The starting design was an antibody Fv against an Hsp20/alpha crystallin family protein from Methanoculleus. Everything said here about structure and binding rests on computed predictions, not measurements. Residues are numbered sequentially along each chain.

Target: MEPTVEIYTTDNDVTVAADLPGFEEHEIRLLFINGTLTIIAGESQVASIDLPPVDPDSMESRYRHGVLEVRFSRGRPIRID

Starting design: VH: QVQLQQSGAELVKPGASVKLSCKASGYSFKSSYMQWVKQRPGQGLEWIGEINLNKGKSNYNQKFKGKATLTVDTSSSTAYMQLSSLTSEDSAVYYCANLAGPYDYWGQGTTLTVSS VL: DVVMTQTPLSLPVSLGDQASISCRSSQSILDRNGDNVLHWYLQKPGQSPKLLIYKVSDRISGVPDRFSGSGSGTDFTLKISRVEAEDLGVYFCSQSRNYRFTFGGGTKLEIK

Predicted structure:
């Protein structure tokens, strides 16, 4: 199954939205390793997405009405002296 | 490198409680679940339960309800399992694991010995 | 609960032999995609289990092609075409339906 996946970026955030109708929340598993978000639904990997730089510790997710939303803060600010 | 580093061996008396830890590194800790598995010598593997590392909600094997309590501390990237009212039947190696789709990450195991 | 039954409990072999391990589930283990969520692990002495085969037949990266899995319904088989010393240890099947895991009792692959 090939879900529709969209990535939204702002100055501050990266949001991944995946359309995963028919799954229960506990059937959705996420791995974020080395800049790559892997989405597992119903015990199958359904997406693997390379993200722009983000703070991995800022990851938040929610799943409502068949839509998975995963949000990160963008990477740490570059210090300019 | 994804790593699950478990706390050291425990020797405890019957009736006591123990809290085992599993520290994760190498992935975003809030991205998945942590499973706990019991292995007694010659008894194979038993799934105890899992905890959602983002929300802290646990799902237990019915056999371990009342025996095991799973918690998480996201600030230290550490999952915990408390075992209560210990008996000799609780003597085993306990693993934490992240088992998601085709991915398997296992801790090294913690040996618990319950002895009078 | 889904009970997983492995046979044999002990499988003595000579190096280079073919080995075959059976696993049966007490009920269907199809997931919502129609895939059997039957997996095979190897646990070497003093180590944690390691996944070898995912969903009946899919070898995990780095697992030699002498390992093959097959099966359907409630009956599943792991075969090793030419046993090597690194293959010795205890093999477990498992099922993961609804992320509520159960494991077979294990099969010890050992030298005659």

Heavy CDR-H1 lay along a target strand, pairing backbones with the target's Leu30 and Phe32. Heavy Tyr103 rested on target Leu31, Thr38 and Ile40, while heavy Glu50 and Lys55 formed salt bridges with target Arg29 and Glu25. The light chain surrounded the target's Gly42 to Ser44 turn, and light Arg32 reached across to target Glu27.

## Round 1: heavy Y33W/light K55H

From what the model says, Y33W/K55H likely weakened binding severely. Heavy Tyr33 had rested against target Arg29, and light Lys55 had hydrogen-bonded to target Ser44 and the Glu43 backbone. The variant had no reliable placement. Tryptophan's bulk or histidine's shorter reach could have been responsible.

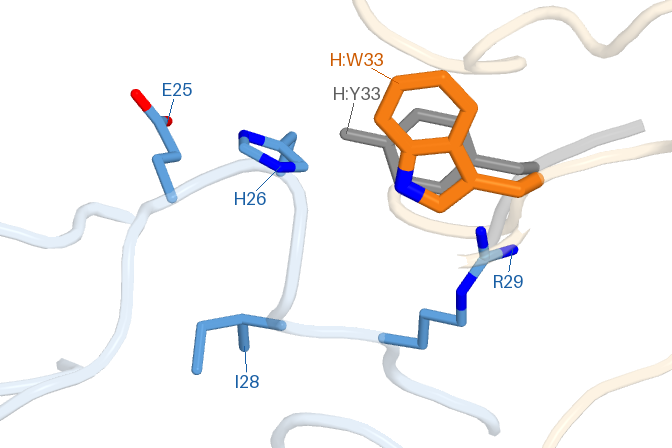
Heavy Y33W near target His26 and Arg29, with the old side chain gray, the new one orange and target residues blue. The close-ups each come from a single predicted structure, whose polar contacts are dashed; some don't hold up in repeat predictions, and the text doesn't count them.

## Round 2: heavy G26T/light Y99W

Binding for G26T/Y99W seemed, by prediction, far weaker than the incumbent's. Heavy Gly26 in CDR-H1 had only grazed target Ile33, whereas light Tyr99 in CDR-L3 lay against target Arg29 and Glu43. No dependable pose emerged. The larger indole may have fitted poorly there, though neither substitution was tested alone.

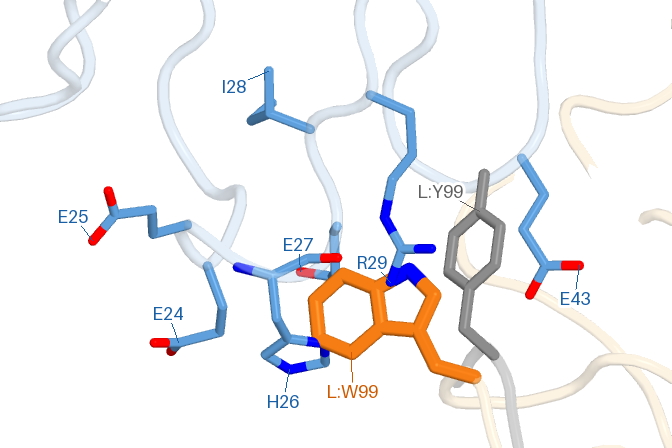
Light Y99W, overlaid on the earlier pose, near target Glu27, Arg29 and Glu43.

## Round 3: heavy K30Y/light Y54S

K30Y/Y54S would presumably bind much less well than the incumbent. Heavy Lys30 had brushed target Asp57 and Met59, and light framework Tyr54 had hydrogen-bonded to the target's Glu43 backbone. The model could not settle on a complex. Serine perhaps removed a supporting ring, but the two effects could not be separated.

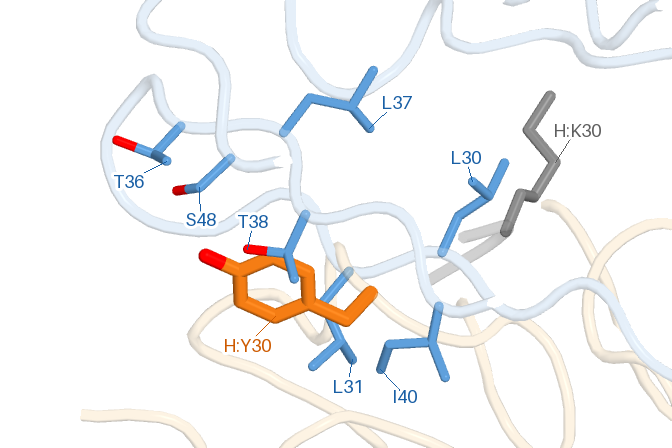
Heavy K30Y, overlaid on the earlier pose, near target Leu31, Thr38 and Ile40.

## Round 4: heavy Y105D/light N33P

With Y105D/N33P, predicted binding fell sharply, and no credible pose remained. Heavy Tyr105 in CDR-H3 had skimmed target Ile33, a poor neighbour for a carboxylate. Light Asn33 in CDR-L1 had hydrogen-bonded to target Ser44, which proline's side chain cannot do. Either could have hurt.

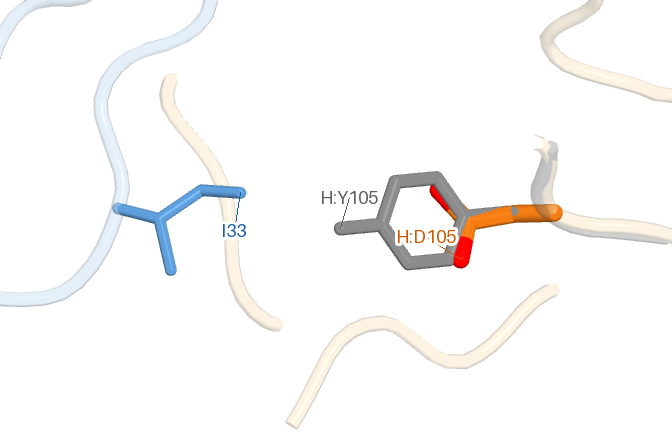
Heavy Y105D, overlaid on the earlier pose, beside target Ile33.

## Round 5: light D31G

According to the model, D31G likely enhanced binding, and it became the incumbent. Light Asp31 in CDR-L1 had sat loosely by target Gly42, Glu43 and Ser44; glycine only grazed Glu43. Removing a negative charge beside that glutamate, or freeing the loop, plausibly helped. Light Tyr99 gained packing on target Glu27, although light Ser96 lost its hydrogen bond to Glu43 and heavy Tyr103 left target Ile40.

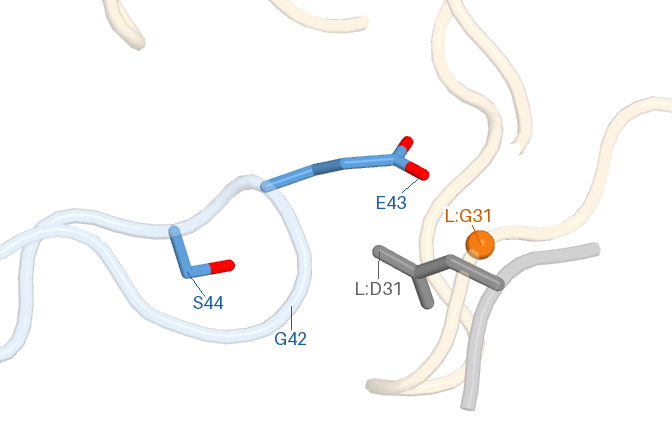
Light D31G beside target Gly42, Glu43 and Ser44.

## Round 6: heavy N52W/light F101Y

Predicted binding for N52W/F101Y was far below the incumbent's, with no trustworthy pose. Neither heavy Asn52 in CDR-H2 nor light Phe101 in CDR-L3 had touched the target consistently, so lost contacts did not explain it. Added bulk may have disturbed the loops.

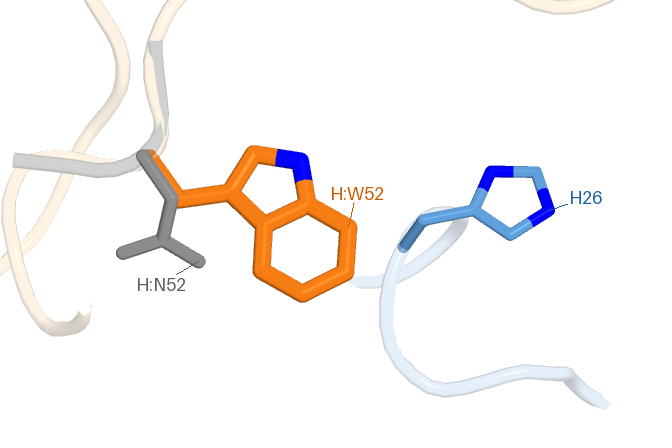
Heavy N52W, overlaid on the earlier pose, near target His26.

## Round 7: light Y99R

Y99R was expected to bind far more weakly than the incumbent. Light Tyr99 had packed against target Glu27, Arg29 and Glu43 and hydrogen-bonded to the Glu43 backbone. Arginine touched Arg29 and Gly42 instead, placing its positive charge close to Arg29's. Despite the nearby glutamates, this spot apparently preferred a neutral ring.

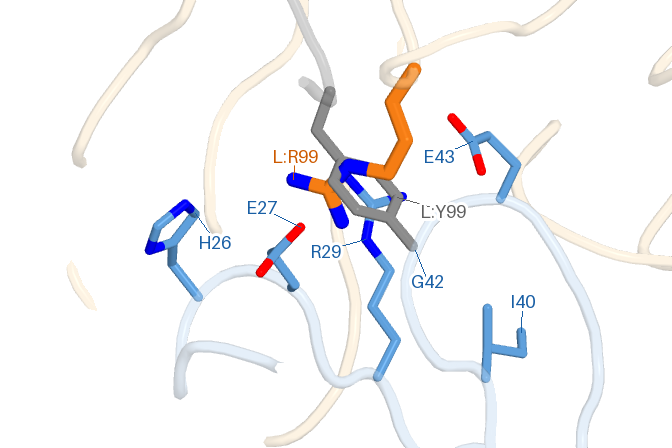
Light Y99R among target Glu27, Arg29, Gly42 and Glu43.

## Round 8: heavy G26T/light Y54F

G26T/Y54F improved computed binding and was carried forward. Heavy Thr26 made no lasting target contact, and light Phe54 kept the ring while giving up the hydrogen bond to target Glu43.

The larger change was a slide of CDR-H1 along the target strand. Heavy Ser28 switched backbone partners from target Phe32 to Asn34, and heavy Tyr27 moved from Ile33 to Asp55 and Pro56. Heavy Lys30 now paired with target Phe32, and heavy Ser32 with target Leu30. Threonine's more restricted backbone may have favored this alignment, though credit belonged to the pair. Its success here also cast more suspicion on Y99W in round 2.

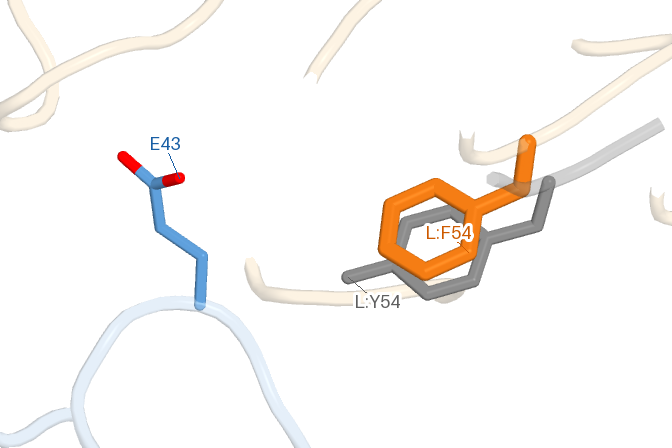
Light Y54F beside target Glu43.

## Round 9: heavy S28Q/K30F

The model suggested that S28Q/K30F greatly diminished binding. Heavy Gln28 lost serine's backbone pairing with target Asn34. Heavy Phe30 paired with target Leu30 instead of Phe32 and lacked lysine's salt bridge to Asp57, while heavy Tyr27 lost its bond to Asp55. The loop had apparently slipped out of its new alignment.

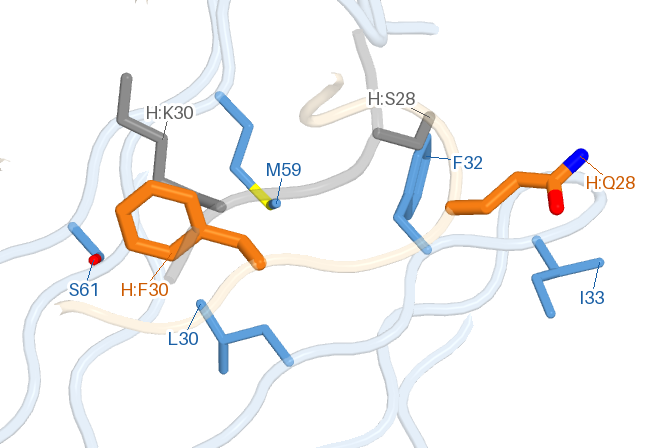
Heavy S28Q/K30F near target Leu30, Phe32, Ile33 and Met59, with the old binder overlaid on the new pose.

## Round 10: heavy Y27E/light S96N

Modelled binding for Y27E/S96N seemed level with the incumbent's, so it was not kept. Heavy Glu27 gave up tyrosine's contacts with target Asp55 and Pro56 and sat near the like-charged Asp57. Light Asn96, like serine, only grazed target Glu43. New contacts from light Arg32 to target Phe23 and Glu43 may have offset the losses.

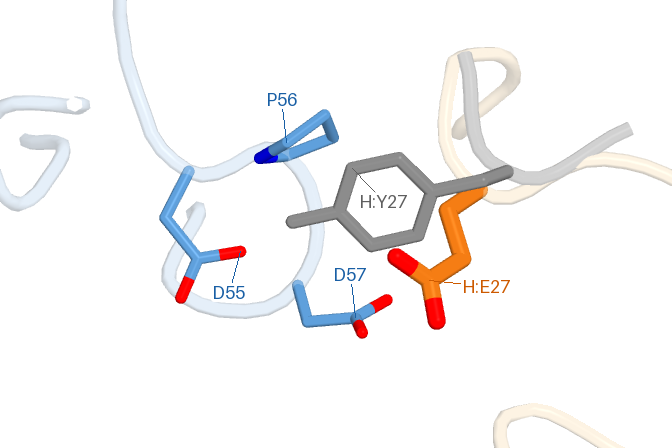
Heavy Y27E near target Asp55, Pro56 and Asp57.

## Round 11: heavy S32F/N54V

S32F/N54V would presumably bind far less tightly than the incumbent. Heavy Phe32 kept the backbone pairing with target Leu30 and reached Met59 and Ser61, but lost serine's side-chain hydrogen bond to the Leu30 backbone. Heavy Val54 in CDR-H2 likewise lost asparagine's bond to the Met59 backbone. Extra hydrophobic contact seemed a poor replacement for these polar bonds.

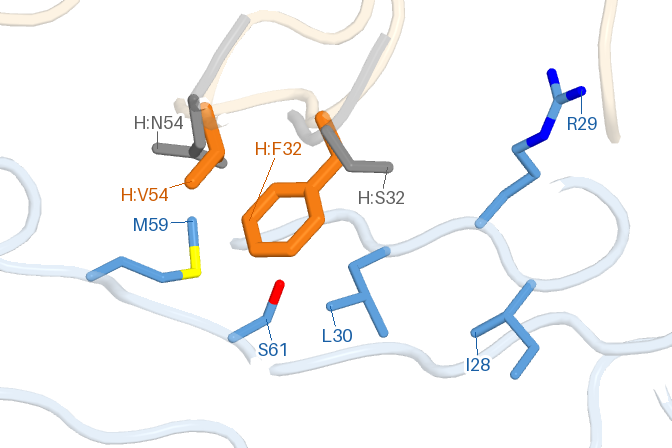
Heavy S32F/N54V near target Leu30, Met59 and Ser61.

## Round 12: heavy K30W

K30W left predicted binding about unchanged, and the incumbent stayed. Heavy Trp30 preserved the backbone pairing with target Phe32, trading the Asp57 salt bridge for packing across target Leu30, Pro56 and Met59. Heavy Ser25 picked up a hydrogen bond to Asp57 as heavy Tyr27 shifted to target Ile78. Aromatic bulk at position 30 therefore seemed an insufficient explanation for round 9.

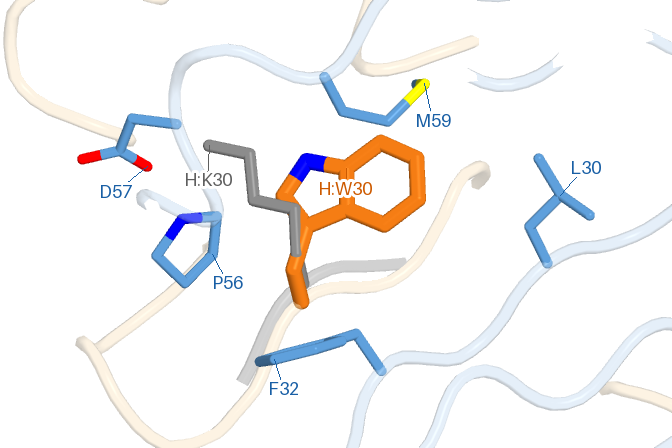
Heavy K30W among target Leu30, Phe32, Pro56, Asp57 and Met59.

## Round 13: heavy Y103W/light Y99H

By the model's account, Y103W/Y99H likely reduced binding drastically, leaving no convincing pose. Heavy Tyr103 in CDR-H3 had covered target Leu31, Thr38 and Ile40 and hydrogen-bonded to Gln45; light Tyr99 had lain against Glu27, Arg29 and Glu43. Tryptophan may have been too wide for the first site, or histidine too small and polar for the second.

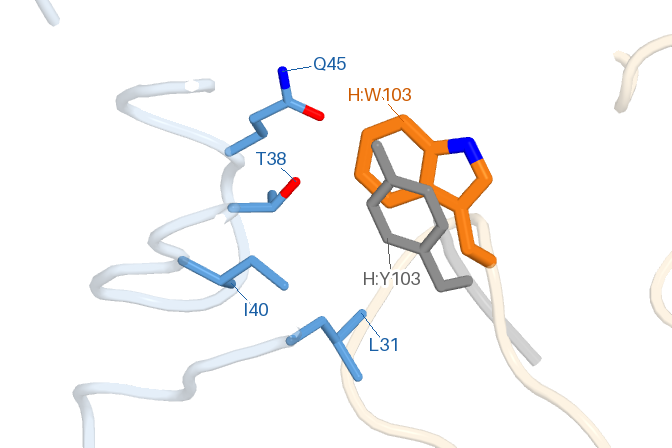
Heavy Y103W, overlaid on the earlier pose, near target Leu31, Thr38, Ile40 and Gln45.

## Round 14: heavy S28N/S32D

Computed binding for S28N/S32D was much lower than the incumbent's, and its placement was uncertain. The two serines had held the ends of the strand pairing, at target Asn34 and Leu30. Aspartate normally cannot donate a hydrogen bond as the Ser32 hydroxyl could, which offered one explanation, though Asn28 may have contributed.

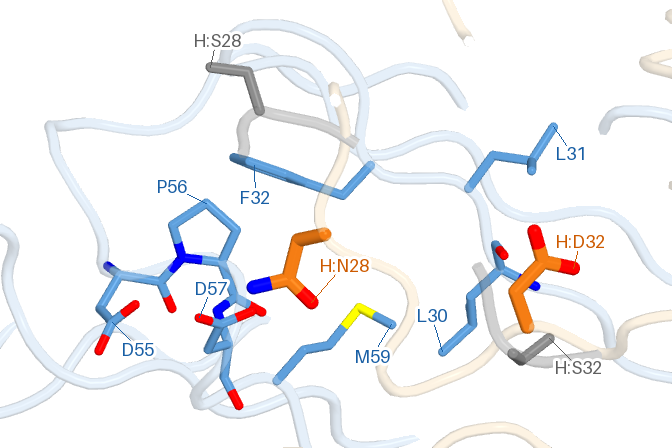
Heavy S28N/S32D, overlaid on the earlier pose, near target Leu30, Phe32 and Asp57.

## Round 15: heavy Y33L/Y105F

Y33L/Y105F was expected to bind less well than the incumbent. Heavy Leu33 still touched target Arg29, and heavy Phe105 added target Leu31 to its Ile33 contact, while heavy Tyr103 lost Ile40. These contacts gave no clear explanation, although leucine lacks the aromatic face that often suits a neighbouring arginine.

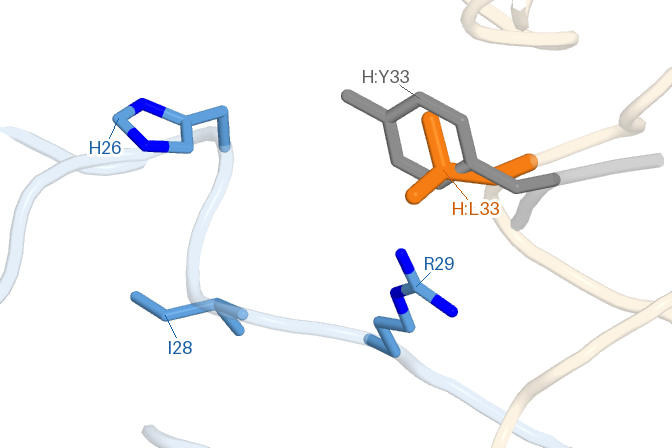
Heavy Y33L near target His26, Ile28 and Arg29.

## Round 16: light R32Y

R32Y caused a steep drop in predicted binding, with no well-defined pose. Light Arg32 in CDR-L1 had formed a salt bridge with target Glu27, hydrogen-bonded to the Gly22 backbone and packed against Gly42. Tyrosine offers neither the charge nor the flexible reach. As a lone substitution, this was good evidence that the arginine anchored the modelled complex.

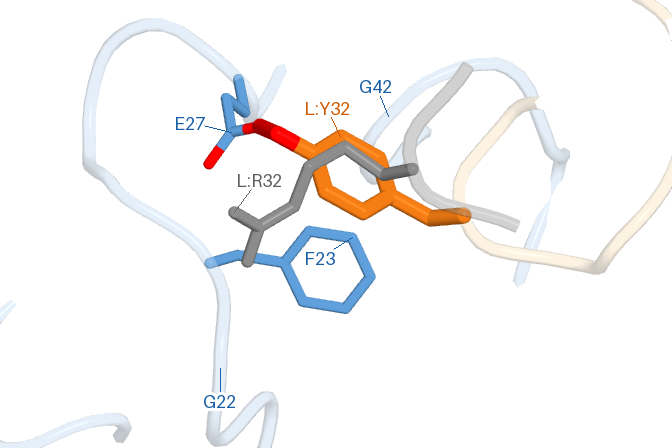
Light R32Y near target Gly22, Phe23, Glu27 and Gly42.

## Round 17: heavy S32T/light Y99F

The model indicated that S32T/Y99F likely strengthened binding, making it the incumbent. Heavy Thr32 retained serine's hydrogen bonds to target Leu30 and added a methyl group on a strand-favoring residue. Light Phe99 lost the bond to the Glu43 backbone but kept its packing and added target Gly42. Heavy Pro102 also gained target Gln45, and light Arg32 gained Phe23. Both substitutions apparently preserved the useful chemistry, though neither could be credited alone.

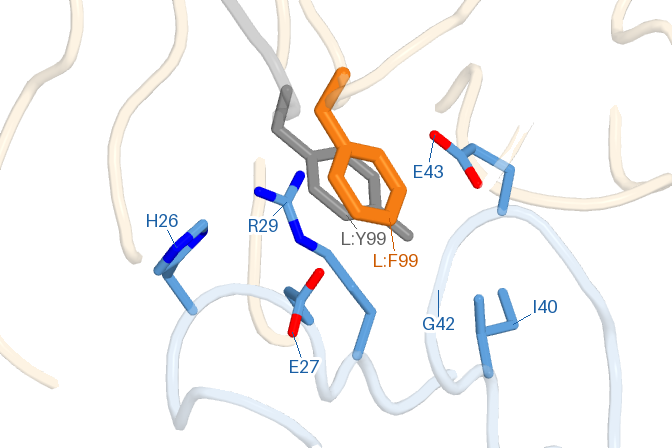
Light Y99F among target Glu27, Arg29, Gly42 and Glu43.

## Round 18: heavy A100V

Predicted binding for A100V was on par with the incumbent's, and it was not adopted. In CDR-H3, heavy Val100 packed against target Ile40, which alanine had only brushed. Meanwhile light Lys55 lost its bond to target Ser44 and heavy Tyr27 left Pro56, so gains and losses may have cancelled.

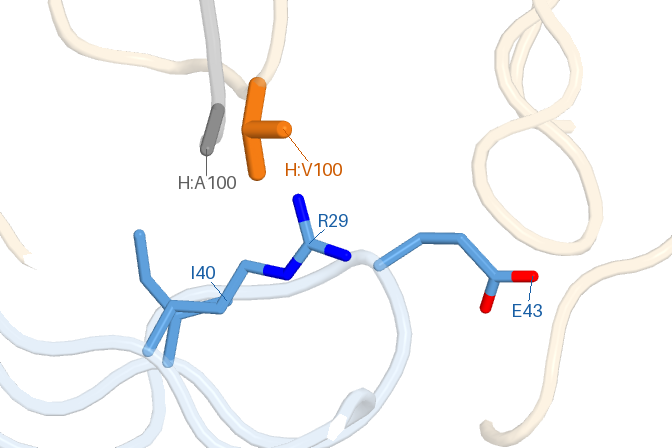
Heavy A100V near target Arg29, Ile40 and Glu43.

## What the predictions favored

The best design came from round 17 and carried heavy G26T/S32T and light D31G/Y54F/Y99F. It had a confidently modelled interface and far better predicted binding than the start.

Final design: VH: QVQLQQSGAELVKPGASVKLSCKASTYSFKSTYMQWVKQRPGQGLEWIGEINLNKGKSNYNQKFKGKATLTVDTSSSTAYMQLSSLTSEDSAVYYCANLAGPYDYWGQGTTLTVSS VL: DVVMTQTPLSLPVSLGDQASISCRSSQSILGRNGDNVLHWYLQKPGQSPKLLIFKVSDRISGVPDRFSGSGSGTDFTLKISRVEAEDLGVYFCSQSRNFRFTFGGGTKLEIK

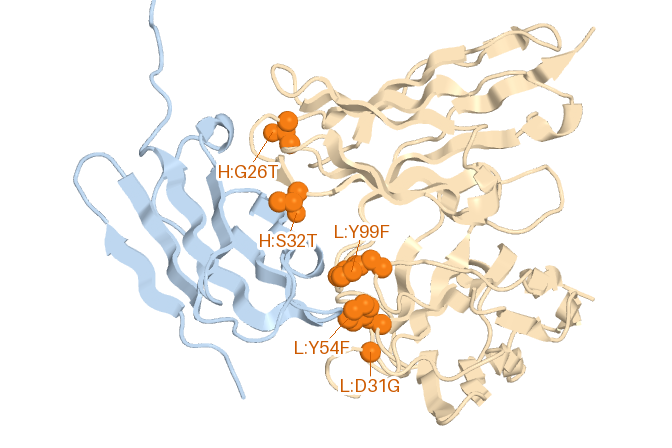
The final complex, with the target pale blue, the binder pale orange and side chains that differ from the start as orange spheres.

On the heavy side, the predictions favored CDR-H1 paired along the target strand, with residues 28, 30 and 32 facing target Asn34, Phe32 and Leu30. The better designs kept serine at 28 and a small hydroxyl side chain at 32, while 30 accepted lysine or tryptophan. Heavy Phe29, Tyr103 and Tyr105 covered the patch around target Leu31 and Ile33. Heavy Tyr33 and Glu50 met target Arg29, and heavy Lys55 met Glu25, though those salt bridges were never varied.

On the light side, the model favored arginine at 32 for target Glu27, glycine over aspartate at 31, and a neutral six-membered ring at 99. A ring was also retained at 54, and neither ring needed its hydroxyl. Light Asn33 and Lys55 supplied hydrogen bonds to target Ser44.

The clearest things to avoid were losing light Arg32 and putting positive charge beside target Arg29. Paired substitutions also argued, less directly, against tryptophan in place of the packed tyrosines and against bulk or charge at heavy 32.